A binder for this site has to cover a patchwork of helix, strand and loop, where greasy side chains lie among polar and charged ones. Burying the first kind is favorable, but burying the second costs energy unless new partners replace the lost water. The target is a bacterial CobW/HypB/UreG nucleotide-binding domain-containing protein, and the binder is a nanobody.

Target sequence: MDVQIFVVDVAGGDKVPRKGGPGVTYSDLLVVNKTDLAPLVGADLQVMSRDADAVRAGRPTVLQSLTEDPAATAVLAWVRAQLAAADAL

Starting nanobody: QVQLVESGGGLVQAGGSLRLSCAASESLRRYQVTGWFRQAPGPEREFVATINRDGTFTYYRNSVKGRFTISRDNAKNTVYLQMNNMKPEDTAVYYCAAGRALYLRGSELYDYWGQGTQVTVSS

Predicted starting complex, target first:
């Protein structure tokens, strides 16, 4: 079973999820990274979240900052859950 | 391991208001996210709202935005859901949940769950 994680940085601006694209739209997990930079670059995390949610059909999105969570805890937890689900088949 | 207890549910007329509380057995500052979910009759828990650890980011399902407000009081280890202008479709069991990272939706990503509190909105 193959799963796809797609990463976008806040530094690319808050319109990236609105443009969609295959990674934003179809990935199994979307990661919005470097969220601690949002005030510095003028990116609105509400806009990014709303626009990502609008195109992802309920698939999960994680907002993270590796400065605040260097272990990427959410991504690791999600990956472990996918592996557990695959083993249950 | 945190224990979460919801309270404040009940019967309310359409257009009315209720405030739900989610009390935690330990500091909620240990968790990056707290959220509210709801379940009408059926198997699926529906995302309602989420708040990050310091309260600087909140996110709502579209159908409740502008009517519901999630907030937190870290001194009381409590997260609240203020529900205004309630509608019959808001009728559900409401659950509080806590997780280790800021998730948008994805009930399967939350580690700890309360037992739920019933909210019923009559027309």
């Amino acid at each position: 079973m193959d799963v796809q994680i797609f990463v976008v940085d806040v530094a690319g601006g808050d319109k990236v999820p609105r443009k969609g694209g295959p990674g934003v739209t179809y990935s199994d997990l979307l990661v919005v990274n470097k969220t601690d930079l949002a005030p510095l670059v003028g990116a609105d995390l509400q806009v990014m979240s709303r626009d990502a949610d609008a195109v992802r059909a309920g698939r999960p999105t994680v907002l993270q900052s590796l400065t605040e969570d260097p272990a990427a805890t959410a991504v690791l937890a999600w990956v472990r859950a996918q592996l557990a689900a695959a083993d249950a088949l | 391991q945190v224990q979460l207890v919801e309270s404040g549910g009940g019967l309310v007329q359409a257009g009315g208001s209720l405030r739900l509380s989610c009390a935690a057995s330990e500091s909620l500052r240990r968790y990056q996210v707290t959220g509210w979910f709801r379940q009408a009759p059926g198997p699926e828990r529906e995302f309602v709202a989420t708040i990050n650890r310091d309260g600087t980011f909140t996110y709502y399902r579209n159908s409740v935005k502008g009517r519901f407000t999630i907030s937190r009081d870290n001194a009381k280890n409590t997260v609240y859901l203020q529900m205004n202008n309630m509608k019959p479709e808001d009728t559900a069991v409401y659950y509080c949940a806590a997780g280790r990272a800021l998730y948008l939706r994805g009930s399967e990503l939350y580690d700890y769950w309360g037992q739920g509190t019933q909210v019923t909105v009559s027309s």

Every structure and outcome here is a model's prediction, and none has been checked by experiment. Residues are numbered sequentially along each chain, not by an antibody scheme. Substitutions are always in the binder, and each step is compared with the running best. At first that is the starting nanobody, which cannot be placed on the target with confidence.

Problem: What does L102A+Y103V+L104F, in the binder's CDR3 loop, do to the starting design?

Solution: It is expected to hurt. The substitutions shrink two side chains and enlarge a third, but neither version docks convincingly, so contacts cannot explain the decline. The start remains the running best.

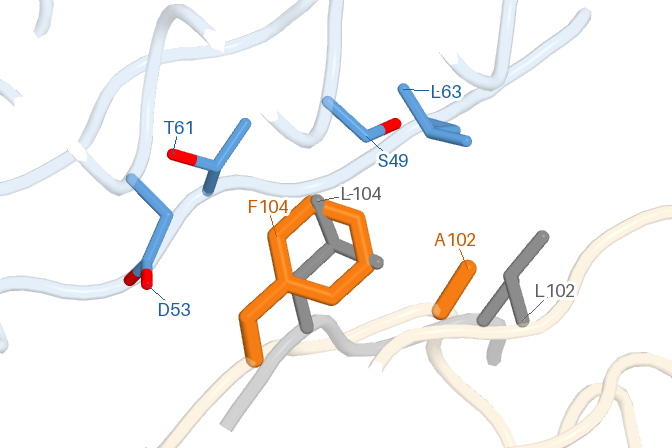
L104F and L102A are shown near target Ser49, Asp53, Thr61 and Leu63, with old side chains gray, new ones orange and target residues blue. The close-ups each come from a single predicted structure, whose polar contacts are dashed; only those that persist from model to model count as bonds in the text.

Problem: How does Y59D+R100Q+D111Q, spanning CDR2 and CDR3, fare?

Solution: This set is expected to help, and it becomes the running best. A defined pose appears, with binder Gln100 and Gln111 both resting against target Thr73. Neutral amides may suit that uncharged helix residue better than the charges they replace. Binder Asp59, however, sits near target Asp53, and like charges repel. No single substitution can be credited.

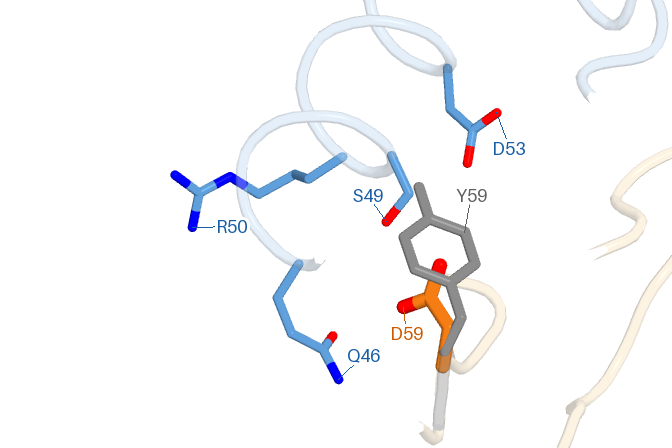
Y59D is shown with target Gln46, Ser49, Arg50 and Asp53.

Problem: What follows from Q100R+L102F+L109F, all in CDR3?

Solution: The combination is expected to hurt badly, and no reliable pose survives. In the running best, binder Leu102 touches target Thr35 and Leu63 and forms a backbone hydrogen bond with Leu63. Binder Leu109 nestles among target Pro60, Val62, Ala74 and Trp78. Rigid rings may fit these places poorly, although the returning charge at 100 could also matter.

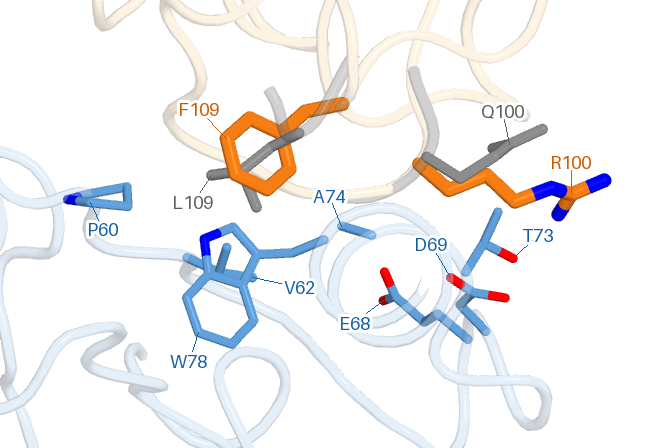
L109F and Q100R are shown with target Pro60, Val62, Glu68, Asp69, Thr73, Ala74 and Trp78.

Problem: What is the effect of F57Y+T58L+L104G?

Solution: These changes are expected to hurt greatly, leaving the placement uncertain. In CDR2, binder Phe57 lies against target Leu45, Gln46 and Leu63, while Thr58 hydrogen-bonds to Gln46 through its backbone. Binder Leu104 covers target Val62 and Ala74. Glycine removes that nonpolar cover and loosens the loop, a plausible cause that cannot be separated from the CDR2 changes.

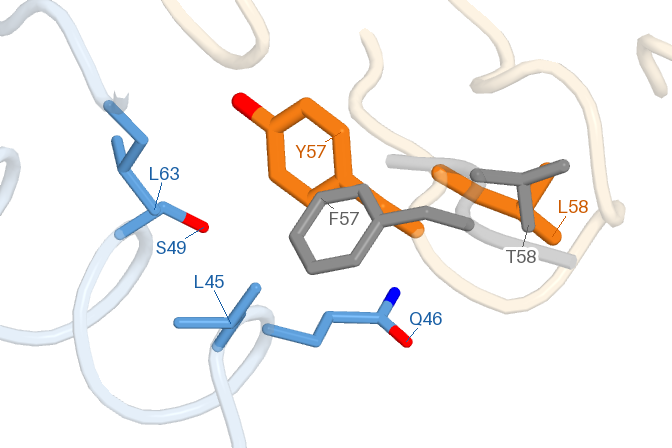
F57Y and T58L are shown with target Leu45, Gln46, Ser49 and Leu63.

Problem: How does F57Y+L102F+L104F compare with the running best?

Solution: It is expected to hurt severely, with no trustworthy docking. Binder Leu102 and Leu104 lie along the target strand at Leu63 and Val62, respectively, and phenylalanines may crowd it. Tyr57 also adds a hydroxyl to a ring that sat beside target leucines.

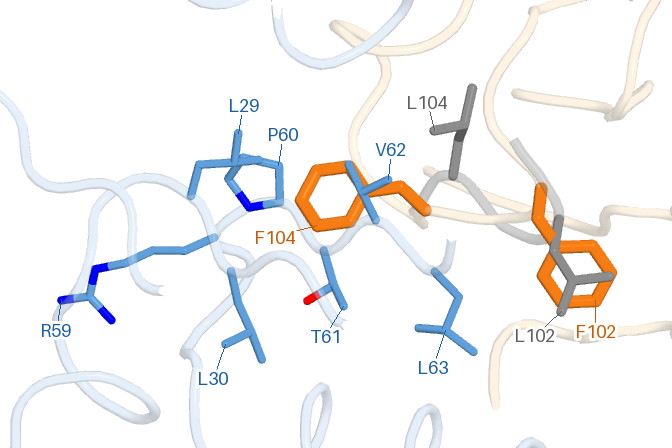
L102F and L104F, laid onto the earlier design's pose, are shown with target residues including Pro60, Thr61, Val62 and Leu63.

Problem: What happens with V33I+T56S+D59R, in CDR1 and CDR2?

Solution: This step is expected to help greatly, and all three substitutions are carried forward. Where binder Asp59 faced a like charge, Arg59 forms a salt bridge with target Asp53. It also hydrogen-bonds to the side chain and backbone of target Ser49 and leans against Ser49 and Arg50. Elsewhere, binder Leu102 gains contact with target Leu45 and binder Tyr103 with Asp53, while binder Phe57 loses Leu63. Positions 33 and 56 make no lasting target contact before or after, so the charge reversal is the likeliest explanation, though it is not tested alone.

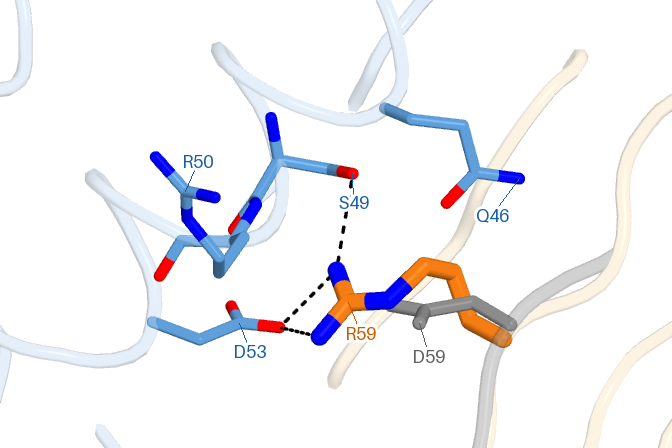
D59R is shown with target Gln46, Ser49, Arg50 and Asp53.

Problem: What does Q100S+Y103L+R105P do in CDR3?

Solution: It is expected to hurt badly, and the pose becomes unreliable. Binder Tyr103 lies against target Ser49, Asp53 and Leu63 and hydrogen-bonds to Asp53, while binder Arg105 makes a salt bridge to that same aspartate. Their backbones pair with target Leu63 and Thr61, respectively. Leucine lacks the hydroxyl, and proline has neither a charge nor a backbone NH, so both polar networks probably suffer. Ser100 also has less reach toward target Thr73.

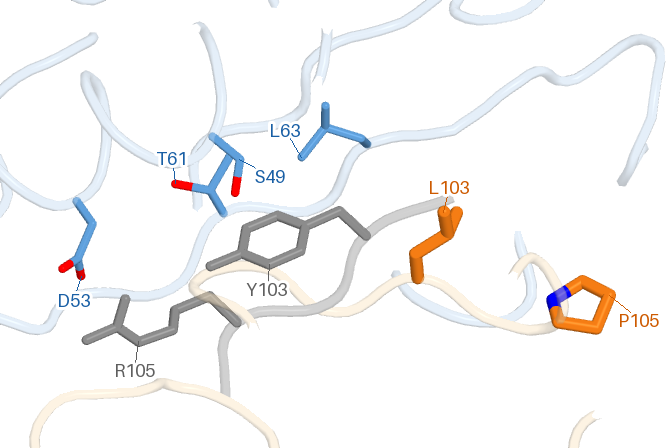
Y103L and R105P are shown with target Ser49, Asp53, Thr61 and Leu63.

Problem: How does R59Y+E108V+L109I fare?

Solution: The trio is expected to hurt heavily, and confident docking is lost. Tyrosine cannot reproduce the salt bridge from binder Arg59 to target Asp53. Binder Glu108 lies along target Pro60 and Trp78, beside Leu109. Valine and isoleucine branch close to the backbone and may follow that surface less well.

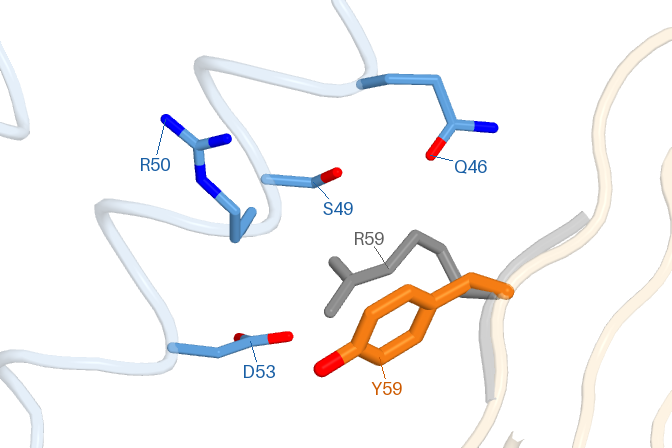
R59Y, laid onto the earlier design's pose, is shown with target Gln46, Ser49, Arg50 and Asp53.

Problem: What comes of F57I+L104S+L109N?

Solution: These substitutions are expected to hurt greatly, with no dependable pose. Binder Leu104 and Leu109 share the nonpolar patch around target Val62 and Ala74. Polar serine and asparagine would probably pay to shed water there and gain little in return. Ile57 also removes the binder's ring from target Leu45 and Gln46.

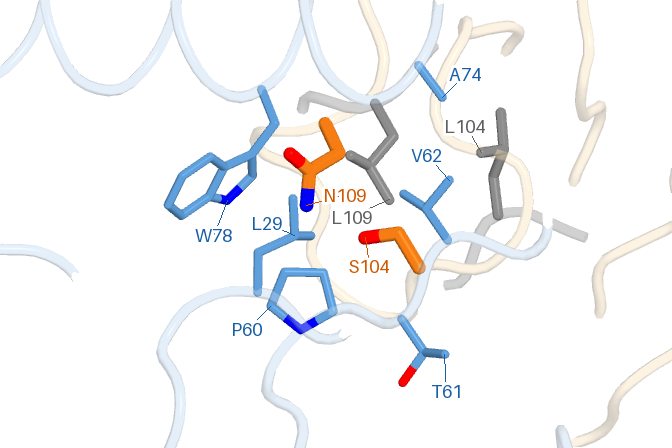
L109N and L104S are shown with target Leu29, Pro60, Thr61, Val62, Ala74 and Trp78.

Problem: What is the outcome of R105H+G106W+Q111H?

Solution: The set is expected to hurt sharply, leaving the binder's position unclear. Histidine is shorter than binder Arg105 and mostly neutral, making it a poor salt-bridge partner for target Asp53. Binder Gly106 only grazes target Pro60, but tryptophan may not fit there or allow the same loop shape. His111 also replaces a glutamine that touches target Thr73.

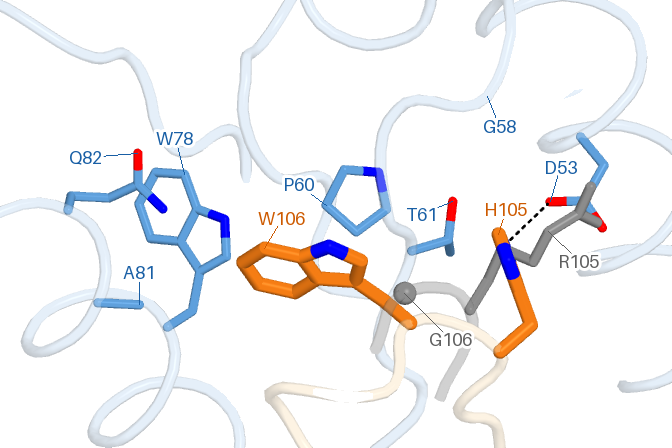
R105H and G106W are shown with target residues including Asp53, Pro60, Thr61 and Trp78.

Problem: How do the neighboring substitutions Y103G+L104Y+R105K perform?

Solution: Together they are expected to hurt badly, and no clear pose remains. Glycine strips away binder Tyr103's ring and its hydrogen bond to target Asp53. Tyr104 brings bulk and a hydroxyl to where leucine met target Val62 and Ala74. Lys105 preserves the charge, but this stretch may depend on shape as well.

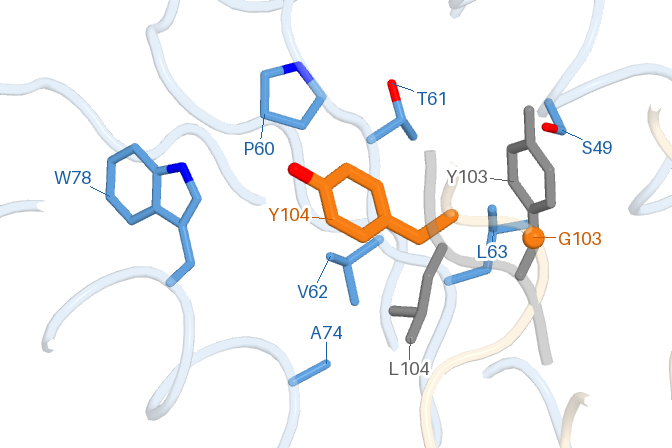
Y103G and L104Y are shown with target residues including Ser49, Val62, Leu63 and Ala74.

Problem: What does A101V+L102I+Y103S do?

Solution: It is expected to hurt greatly, and the docking turns uncertain. Binder Ala101 just brushes target Val62, Leu63 and Gln64, while binder Leu102 meets Leu45 and Leu63. Branching next to the backbone at both positions could disturb the pairing with Leu63. Ser103 keeps a hydroxyl but is probably too short to reach target Asp53.

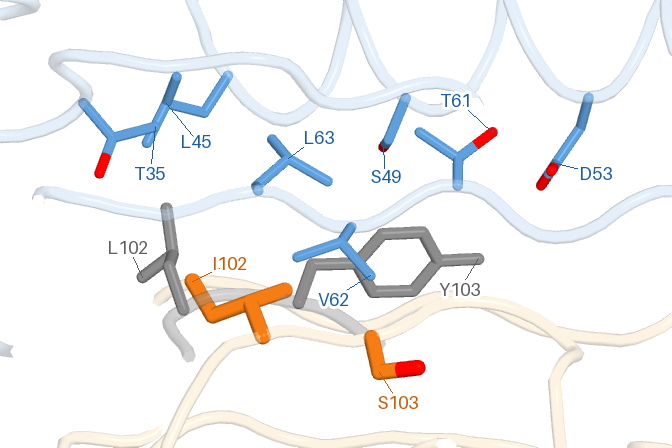
L102I and Y103S are shown with target residues including Leu45, Ser49, Asp53 and Leu63.

Problem: What results from Q32A+R59Y+Q100R, which changes every CDR?

Solution: This combination is expected to hurt severely, giving no firm placement. Binder Gln32 has only glancing contact with target Glu68 and Asp69. The likelier cause is the loss of Arg59's bonds to target Ser49 and Asp53, perhaps compounded by replacing Gln100 beside target Thr73.

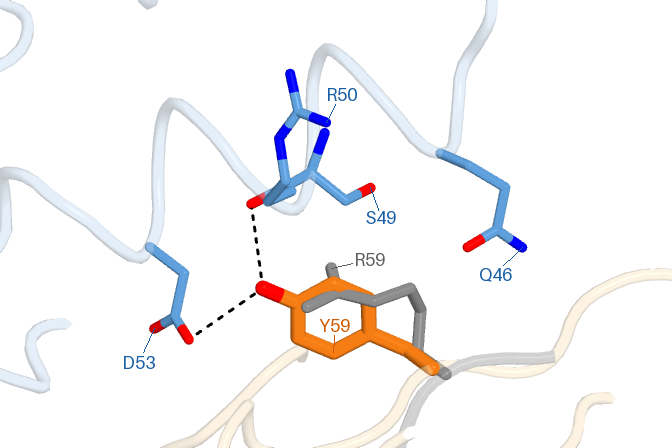
R59Y is shown with target Gln46, Ser49, Arg50 and Asp53.

Problem: How does Q100R+R105K+L109F compare with the running best?

Solution: It is expected to hurt greatly, although a pose is retained. Binder Arg100 still touches target Thr73, Phe109 keeps the leucine's partners and adds target Leu29, and binder Gln32 gains a hydrogen bond to target Glu68. Lys105 keeps the salt bridge to target Asp53 but loses arginine's close packing there and its contact and backbone bond with Thr61.

Binder Tyr103 also loses its backbone bond to target Leu63, binder Glu108 leaves Pro60, and binder Gln111 leaves Thr73. This suggests that the added contacts cannot make up for a loop slipping away from the strand.

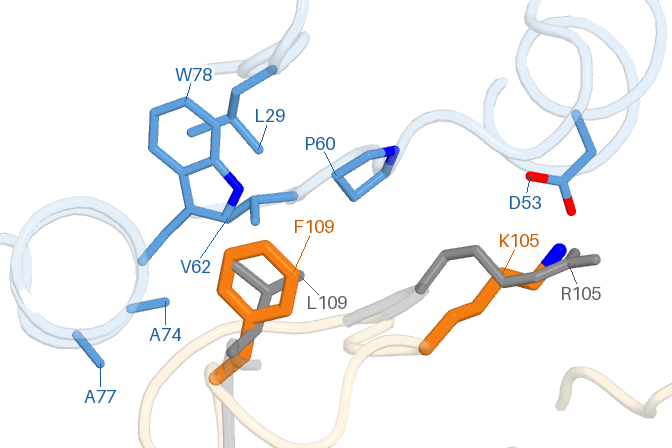
L109F and R105K are shown with target residues including Leu29, Asp53, Pro60, Val62 and Trp78.

Problem: What is the effect of Q32M+L102V+Q111K?

Solution: The changes are expected to hurt heavily, with no credible pose. Valine is shorter than binder Leu102 and may fail to span target Leu45 and Leu63. Lys111 puts a charge beside target Thr73, and Met32 removes a polar group near target Glu68 and Asp69. Their separate effects are unknown.

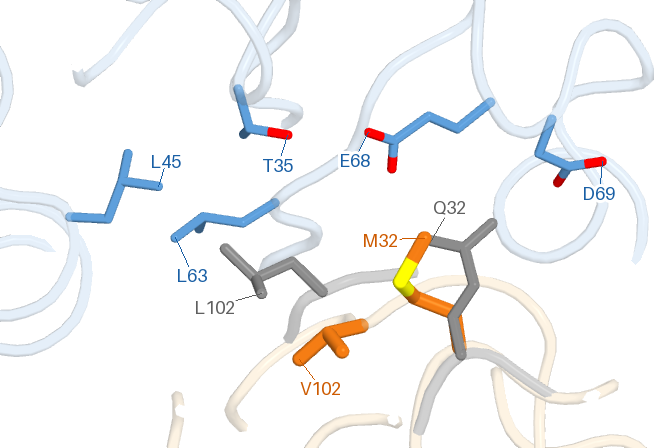
L102V and Q32M, laid onto the earlier design's pose, are shown with target Thr35, Leu45, Leu63, Glu68 and Asp69.

Problem: What happens with Q100Y+Y103M+Q111Y?

Solution: This set is expected to hurt badly, and the binder no longer settles convincingly. Methionine cannot supply binder Tyr103's hydrogen bond to target Asp53. Tyrosines may also be too bulky where the binder's glutamines converge on target Thr73.

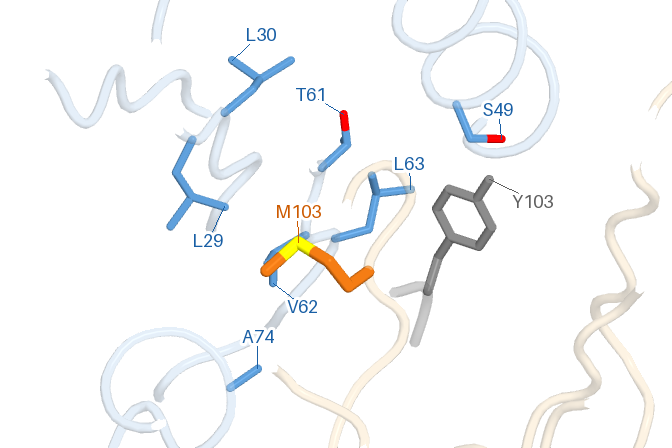
Y103M, laid onto the earlier design's pose, is shown with target residues including Ser49, Thr61, Val62 and Leu63.

Problem: How does F57Q+L102Y+L109I fare?

Solution: It is expected to hurt greatly, again without a reliable pose. Binder Phe57 and Leu102 both touch target Leu45, and their replacements bring polar groups toward this greasy residue. Ile109 stays nonpolar but may fit differently against target Val62 and Trp78.

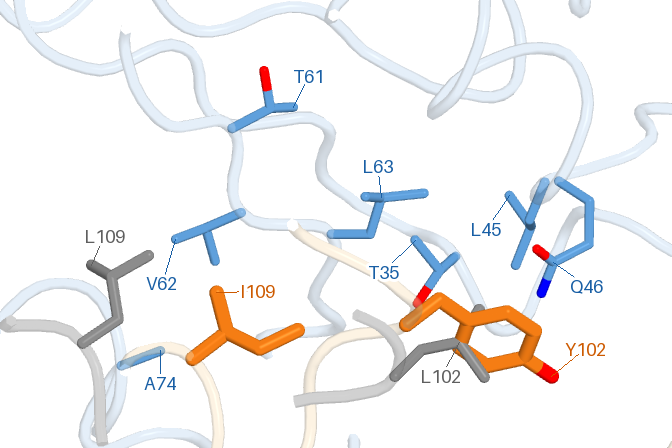
L109I and L102Y are shown with target residues including Leu45, Val62, Leu63 and Ala74.

The best design overall comes from V33I+T56S+D59R and differs from the start by V33I+T56S+Y59R+R100Q+D111Q. It is predicted to be far better than the start, with moderate confidence in its interface.

Final nanobody: QVQLVESGGGLVQAGGSLRLSCAASESLRRYQITGWFRQAPGPEREFVATINRDGSFTRYRNSVKGRFTISRDNAKNTVYLQMNNMKPEDTAVYYCAAGQALYLRGSELYQYWGQGTQVTVSS

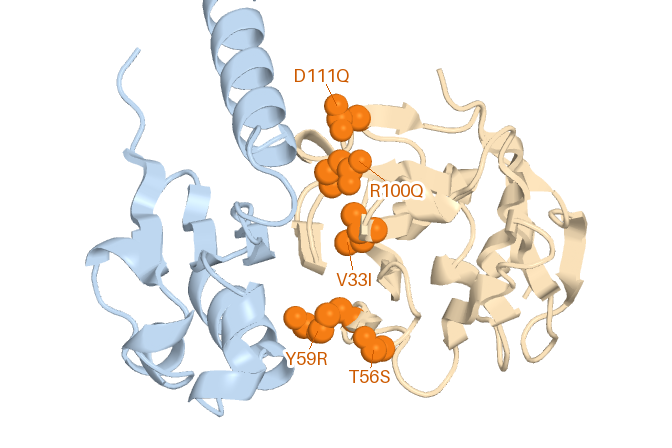
The final complex is shown with the target pale blue, the binder pale orange and side chains that differ from the start as orange spheres.

The predictions favor a CDR3 that runs along the target's strand, with the backbones of binder Leu102 and Tyr103 bonded to Leu63 and that of Arg105 to Thr61. Around target Asp53 they favor positive charge and hydrogen-bond donors, supplied by binder Arg59, Arg105 and Tyr103.

The nonpolar surfaces appear to want a close fit. Binder Phe57 and Leu102 cover target Leu45, Leu104 and Leu109 cover Val62 and Ala74, and Leu109 and Glu108 reach Pro60 and Trp78. At the edges, the binder's Thr58 backbone bonds to target Gln46, and neutral Gln100 and Gln111 meet Thr73.

The predictions argue against an acid facing Asp53, against larger, smaller or polar replacements for the binder's interface leucines, and against trading backbone pairing for extra side-chain contact. Because the substitutions come in groups, these preferences are inferences about the interface as a whole, and less certain for any one position.